A nanobody against Thermococcus acetolactate synthase

How do you grip a surface that is both greasy and charged? This site on acetolactate synthase from Thermococcus spans a helix, a strand and nearby loops, with leucines, isoleucines and aromatic rings lying beside arginines and an aspartate. A binder has to cover the hydrocarbon without stranding the polar groups.

The target sequence was: MQILEVDLRIPYRERGSVLGPLLSKVSGRIRDIHFHPPDATGMSEVRMELVGSKELIQELKKIVKEGKISFKILSQA

The starting nanobody was: EVQLQASGGGLVQPGGSLRLSCAASGITGRLVAMSWYRQAPGKQREVVATIFDGGDTWYQDSVEGRFTISRDMAKNTVYLQMNSLKPEDTAVYFCNANILRGGLQQYWGQGTQVTVSS

Backbone model:
């Protein structure tokens, strides 16, 4: 198990719908989450710290339709 | 213990307005978001509007421009101002809090009925 920093960059429209699936799929693994306002291009950042592995990133890709996911490993847990 | 008390529902004619309130108490940890959900008979519960801890908001397409979510930080109370109500807005409305405390956890209030009928 690792601590991952995950950045989602998603359009505003997708922002509210992301919260429900996060709660159903990964809620116990979320150590921190921040929803940032949309930038001038209409893209919003959701920044998270998750307990998991790279397989969790595949699950997050199913939640995010039009956005981008990036991640880095912060530590081994 | 986290408790959410929702109120403000009622019967109103199409085009009318209602204001829902949700008072939160017993919060420990960081309040990430508060939302209003609704559930019409025979349908799944759906998110209507959310206000995030930074103050920015999100609305479902079908209510955007008609509903306004707002928050009183001092009272830990969230409001949903519902204007230009339509029969399709008829549902039980639930308030919801997402709180980060060792993980992200959900808390729900009891529902308040909104009925829009001529």
């Amino acid at each position: 198990m690792q601590i991952l920093e995950v950045d989602l960059r998603i359009p505003y429209r997708e922002r509210g719908s992301v919260l429900g699936p996060l709660l159903s799929k990964v809620s116990g693994r979320i150590r921190d989450i921040h929803f940032h306002p949309p930038d001038a291009t209409g893209m919003s950042e959701v920044r998270m710290e998750l307990v998991g592995s790279k397989e969790l990133i595949q699950e997050l890709k199913k939640i995010v339709k039009e956005g981008k996911i990036s991640f880095k490993i912060l530590s081994q847990a | 213990e986290v408790q959410l008390q929702a109120s403000g529902g009622g019967l109103v004619q199409p085009g009318g307005s209602l204001r829902l309130s949700c008072a939160a108490s017993g919060i420990t940890g960081r309040l990430v978001a508060m939302s209003w959900y609704r559930q019409a008979p025979g349908k799944q519960r759906e998110v209507v509007a959310t206000i995030f801890d930074g103050g920015d908001t999100w609305y479902q397409d079908s209510v955007e421009g008609r509903f306004t979510i707002s928050r009183d930080m001092a009272k830990n109370t969230v409001y949903l101002q519902m204007n230009s109500l339509k029969p399709e807005d008829t549902a039980v409305y639930f308030c919801n809090a997402n709180i980060l405390r060792g993980g992200l956890q959900q808390y729900w209030g009891q529902g308040t009925q909104v009925t829009v009928s001529s």

Every structure and binding outcome here was computed, not measured. Residues are numbered sequentially along each chain, and swaps were always in the binder.

The first variant combined Thr57→Trp and Tyr59→Lys in CDR2, where both original residues hydrogen-bonded through their backbones to the target's Tyr12. Incorporating the pair was predicted to reduce affinity. No reliable binding geometry emerged. Even backbone contacts may depend on the side chains that shape a loop.

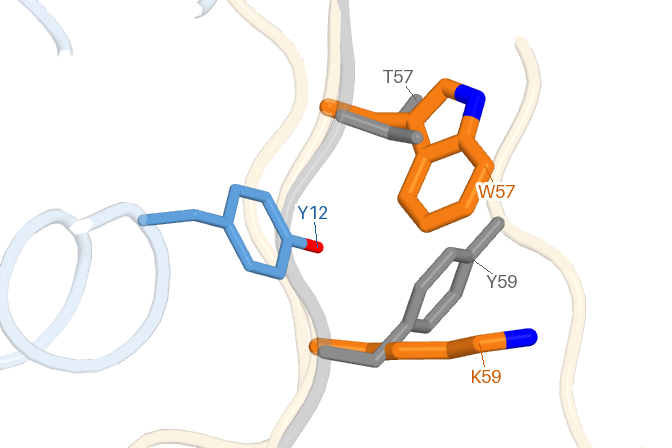
Thr57→Trp and Tyr59→Lys overlaid on the earlier pose near Tyr12, with old side chains gray, new ones orange and target residues blue. The close-ups each come from a single predicted structure, whose polar contacts are dashed; only those that persist from model to model count as bonds in the text.

Between those positions, Trp58 lay against the target's Tyr12 and Gly16. Given Trp58→Asn, the variant was expected to fall far short of the running best. Its placement was uncertain, and in this setting a small amide apparently could not replace the broad ring.

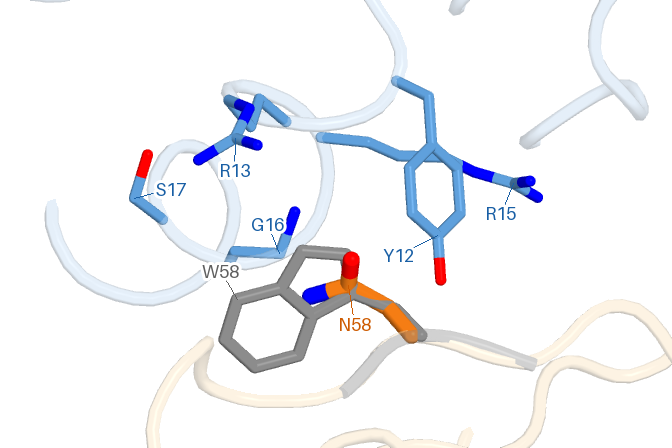
Trp58→Asn overlaid on the earlier pose, with target Tyr12, Arg15 and Gly16.

In CDR1, Val32 nestled against the target's Ile33 and Phe35. Introduce Val32→Thr, and what you got was a steep decline in predicted binding, with no dependable pose. Threonine is nearly valine's shape, so the likely trouble was a hydroxyl facing hydrocarbon.

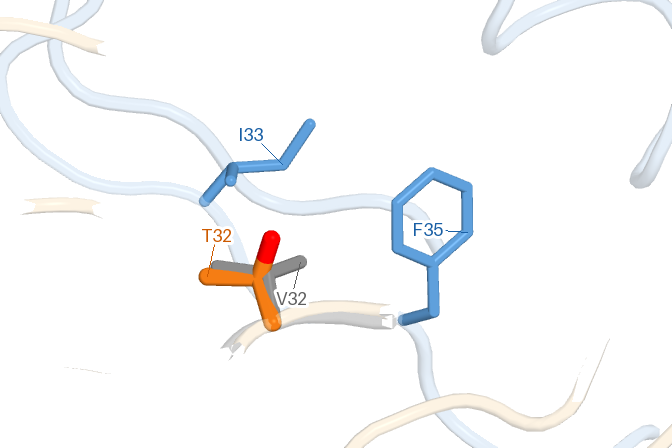
Val32→Thr overlaid on the earlier pose, with target Ile33 and Phe35.

Nearby, the binder's Arg30 formed a salt bridge with the target's Asp32 and a hydrogen bond to the backbone of its Ile33. The Arg30→Phe variant was predicted to bind less avidly than the running best. It found no clear placement, and phenylalanine could supply neither interaction.

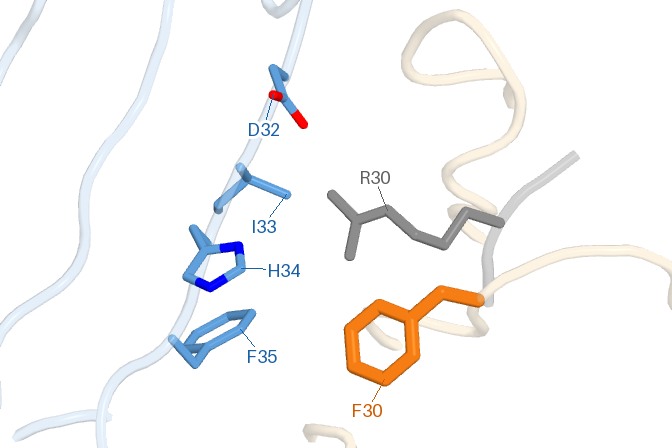
Arg30→Phe beside target Asp32 and Ile33.

Val32→Met revisited the valine resting on the target's Ile33 and Phe35. On the prediction, I'd call it a heavy loser for binding, again without a trustworthy pose. Methionine is greasy but longer and unbranched, suggesting that shape mattered too.

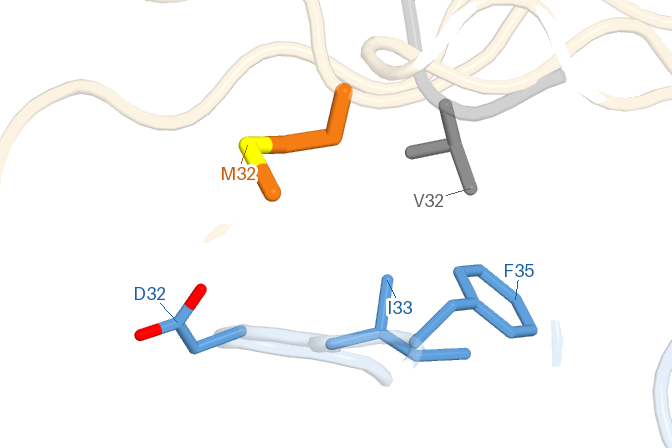
Val32→Met beside target Ile33 and Phe35.

Gly54→Lys added a side chain to a CDR2 position with no consistent target contact. Versus the running best, it bound better in the prediction. The lysine hydrogen-bonded to the target's His36, and that added reach may have outweighed two losses: binder Asp61's salt bridge to target Arg13, and binder Leu104's packing on target Ile33. Lys54 was carried forward.

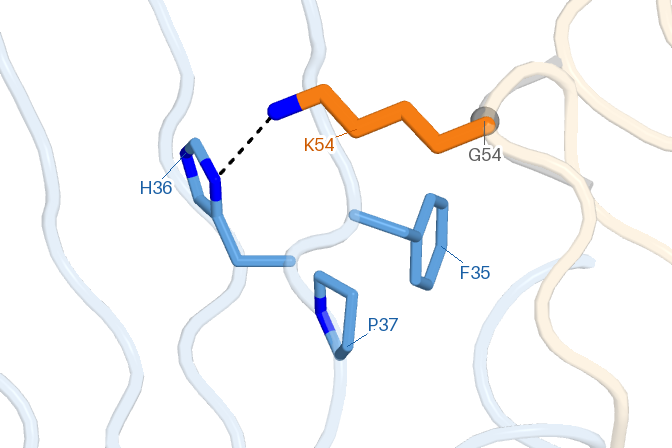
Gly54→Lys with target Phe35, His36 and Pro37.

On that background, Trp58→Asn was paired with Leu100→Met in CDR3. The tryptophan had covered the target's Tyr12 and Gly16 and hydrogen-bonded to Tyr12's backbone, while the leucine leaned on target Arg31 and Asp32. Incorporating both was predicted to lower affinity. Asn58 touched Tyr12 and hydrogen-bonded to target Arg15, and Met100 met target Ile30, Asp32 and Ile33. Perhaps these did not repay the lost ring, though neither swap could be blamed alone.

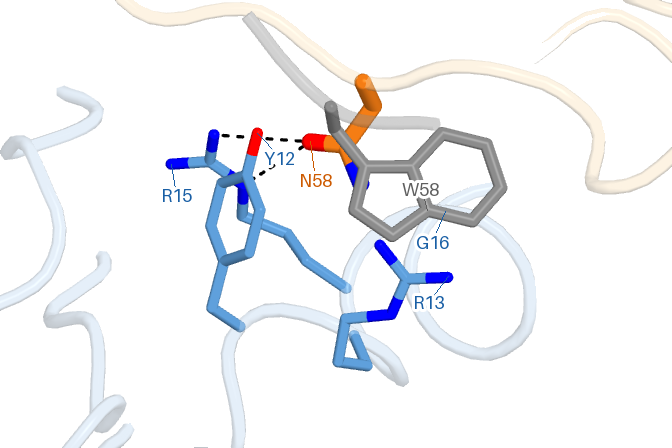
Trp58→Asn with target Tyr12, Arg15 and Gly16.

Tyr59→Arg and Leu100→Phe replaced the tyrosine whose backbone bonded to target Tyr12 and the leucine against target Arg31 and Asp32. Given these swaps, the variant was expected to trail the running best badly. Its pose was unresolved. A charge near the target's arginines or a rigid ring against its strand could have been responsible.

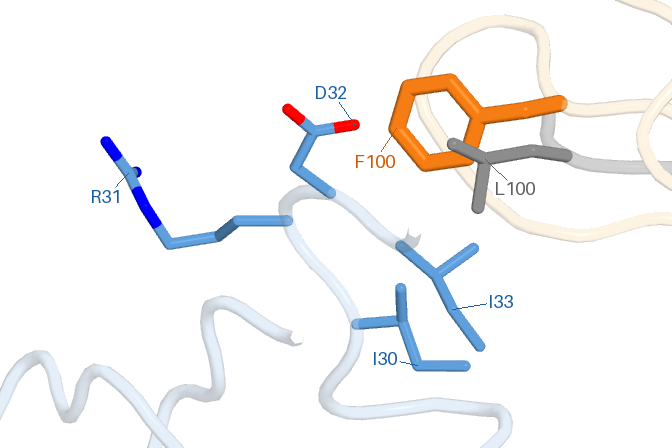
Leu100→Phe beside target Ile30, Arg31, Asp32 and Ile33.

Next came Ala33→Leu in CDR1 with Trp58→Asn. The alanine only grazed the target's Leu19, and the tryptophan still held target Tyr12 and Gly16. Introduce these two, and you got an improvement in predicted binding. Leu33 reached target Leu19 and Phe35. Asn58 packed against Tyr12, Arg15 and Gly16, hydrogen-bonding to Arg15 and Tyr12's backbone, although Lys54's bond to target His36 disappeared. Since Asn58 had lost twice before, fuller hydrophobic packing plausibly let it settle here, but Leu33 was never tested alone. Both were kept.

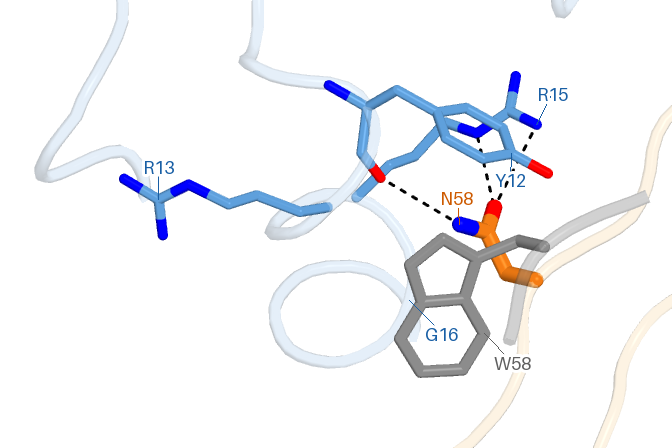
Trp58→Asn with target Tyr12, Arg13, Arg15 and Gly16.

Arg30→Asn and Asp56→Met changed two charged residues. The arginine had held target Asp32 and the Ile33 backbone, while the aspartate paired with target Arg15 and touched Pro37. This variant was predicted to bind far less avidly than the running best. No convincing pose was found, plausibly because two salt bridges went at once.

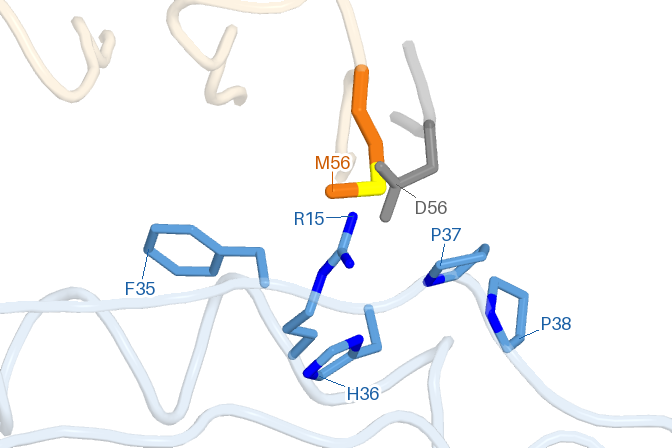
Asp56→Met beside target Arg15 and Pro37.

In CDR3, Asn98→Asp came with Leu100→Phe. The asparagine now just brushed target Leu23, and the leucine rested on target Asp32. I'd call the pair a big predicted loser for binding. With the pose in doubt, I could only suspect a charge stranded beside leucine, or the ring shared with an earlier losing variant.

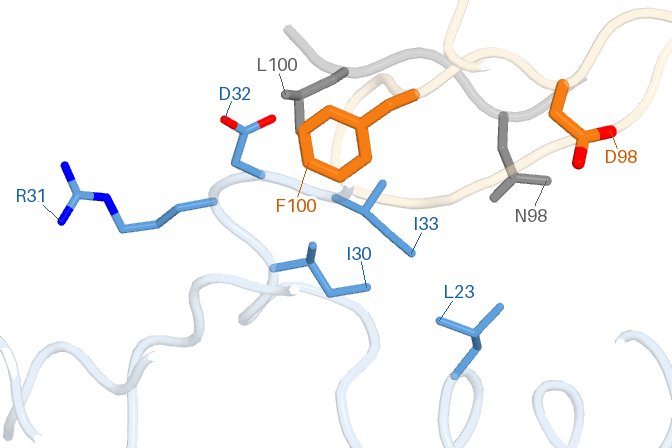
Asn98→Asp and Leu100→Phe with target Leu23, Arg31 and Asp32.

Arg30→Tyr and Val32→Asp altered CDR1's polar hold on target Asp32 and the Ile33 backbone, and its packing on target Ile33 and Phe35. Versus the running best, the variant was computed to bind much worse. It had no settled placement. Losing a salt bridge while pushing a carboxylate toward hydrocarbon was probably costly.

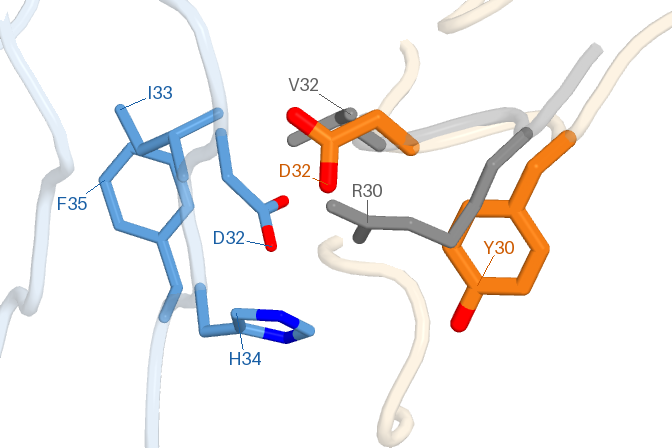
Arg30→Tyr and Val32→Asp overlaid on the earlier pose, with target Asp32, Ile33 and Phe35.

Leu100→Met then joined Gly103→Asn in CDR3. The leucine sat on target Asp32, and the glycine scarcely reached target Ile30. Incorporating the pair was predicted to boost affinity. Met100 lay along target Arg31 and Asp32, while Asn103 packed on target Gly28 and hydrogen-bonded to its backbone, which an amide suits well. Elsewhere, binder Asp56 gained a hydrogen bond to target Tyr12 and Asn58 one to the backbone of target Arg15, while Arg30 lost its backbone bond and Leu33 left target Leu19. The gain may therefore have been spread across the interface. Both swaps went forward.

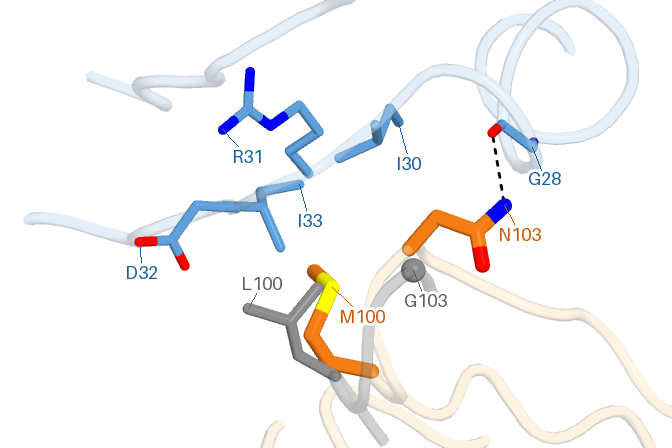
Leu100→Met and Gly103→Asn with target Gly28, Arg31 and Asp32.

Back in CDR2, Phe52→Tyr was combined with Tyr59→Phe. Phe52 packed against target Arg15 and Phe35, while Tyr59 now made only glancing contact with target Arg13. Given both swaps, the variant was expected to roughly equal the running best. Tyr52 kept the packing, reached target Leu19 and hydrogen-bonded to Arg15, and Phe59 stayed peripheral. Asp56's bond to target Tyr12 was lost and Asn58 rearranged, so gains and losses perhaps cancelled. Neither swap was kept.

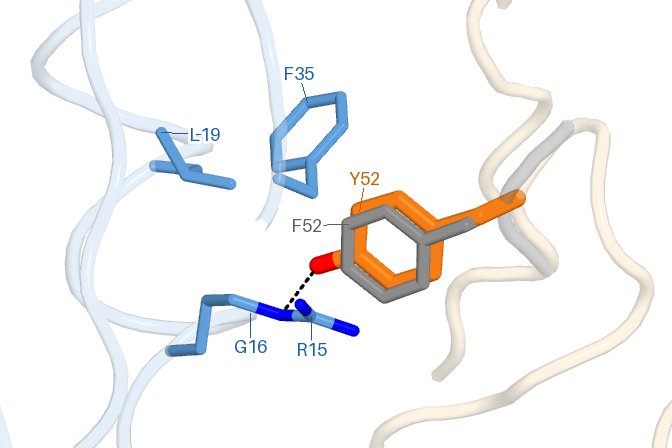
Phe52→Tyr with target Arg15, Leu19 and Phe35.

Phe52→Thr put a small side chain in place of that ring against target Arg15 and Phe35. Introduce it, and you got a sharp drop in predicted binding. Thr52 touched only Phe35, the pose shifted, and binder Leu104 came off target Leu23. The ring had seemingly braced the binder across helix and strand.

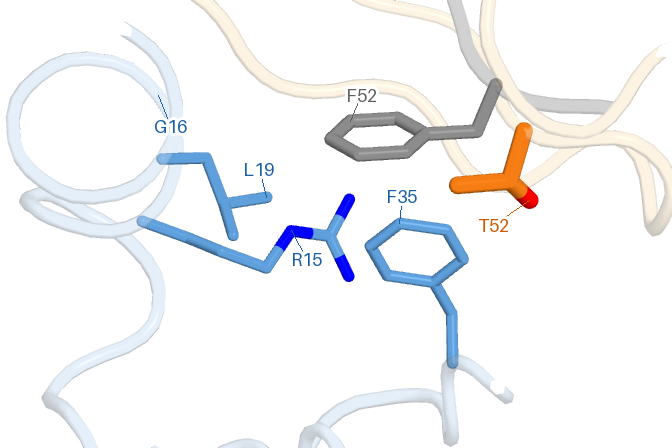
Phe52→Thr with target Arg15 and Phe35.

Phe52→Tyr was also paired with Asn98→Leu, changing the ring on target Arg15 and Phe35 and the amide that skimmed target Leu23. This variant was expected to bind about as well as the running best. Tyr52 preserved the packing and Leu98 settled on Leu23, but Asp56 and Asn58 each lost a hydrogen bond to the target. It looked like another even trade, and the running best stood.

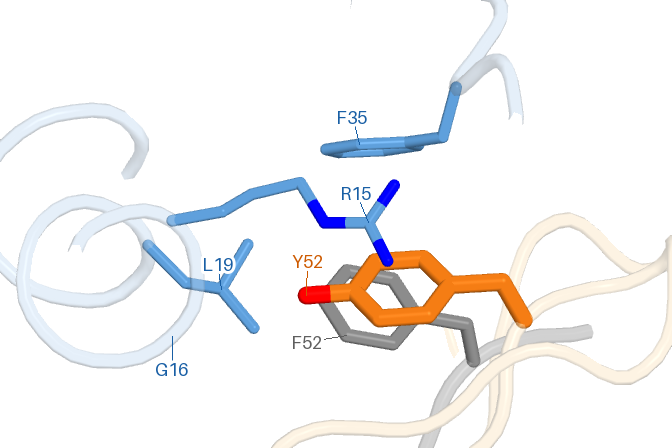
Phe52→Tyr with target Arg15, Gly16, Leu19 and Phe35.

The best design overall carried Ala33→Leu, Gly54→Lys, Trp58→Asn, Leu100→Met and Gly103→Asn. It was predicted to bind far better than the start, with moderate confidence in the modelled interface.

Its sequence was: EVQLQASGGGLVQPGGSLRLSCAASGITGRLVLMSWYRQAPGKQREVVATIFDKGDTNYQDSVEGRFTISRDMAKNTVYLQMNSLKPEDTAVYFCNANIMRGNLQQYWGQGTQVTVSS

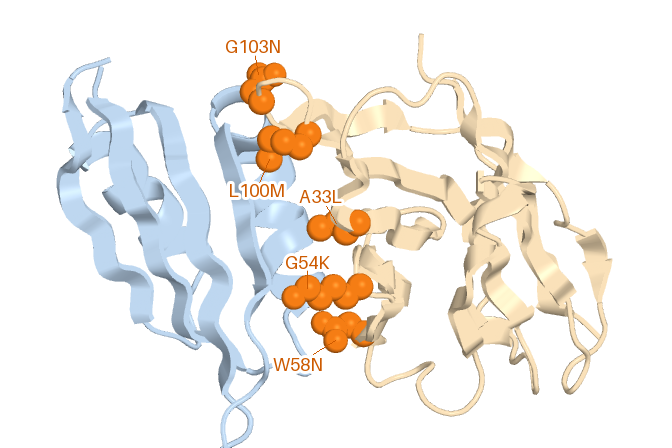
The final complex, with the target pale blue, the binder pale orange and side chains that differ from the start as orange spheres.

So what does this target want? The predictions favored a hydrophobic center on its Ile33 and Phe35, met by a compact valine at binder position 32 and an aromatic ring, phenylalanine or tyrosine, at 52. Around that center they favored complementary charges, with binder Arg30 facing target Asp32 and binder Asp56 facing target Arg15, though Asp56 was never changed alone. Binder Leu104 and Gln106 covered target Leu23 and went untested.

At the edges, the predictions favored Lys54 and amides that reach exposed target backbone, but in particular pairings: Asn58 with Leu33, and Asn103 with a flexible Met100. They argued against polar or longer side chains at binder position 32, shrinking the ring at 52, and giving up Arg30. Phenylalanine at 100 and positive charge at 59 also looked worth avoiding, although both were tried only alongside other swaps.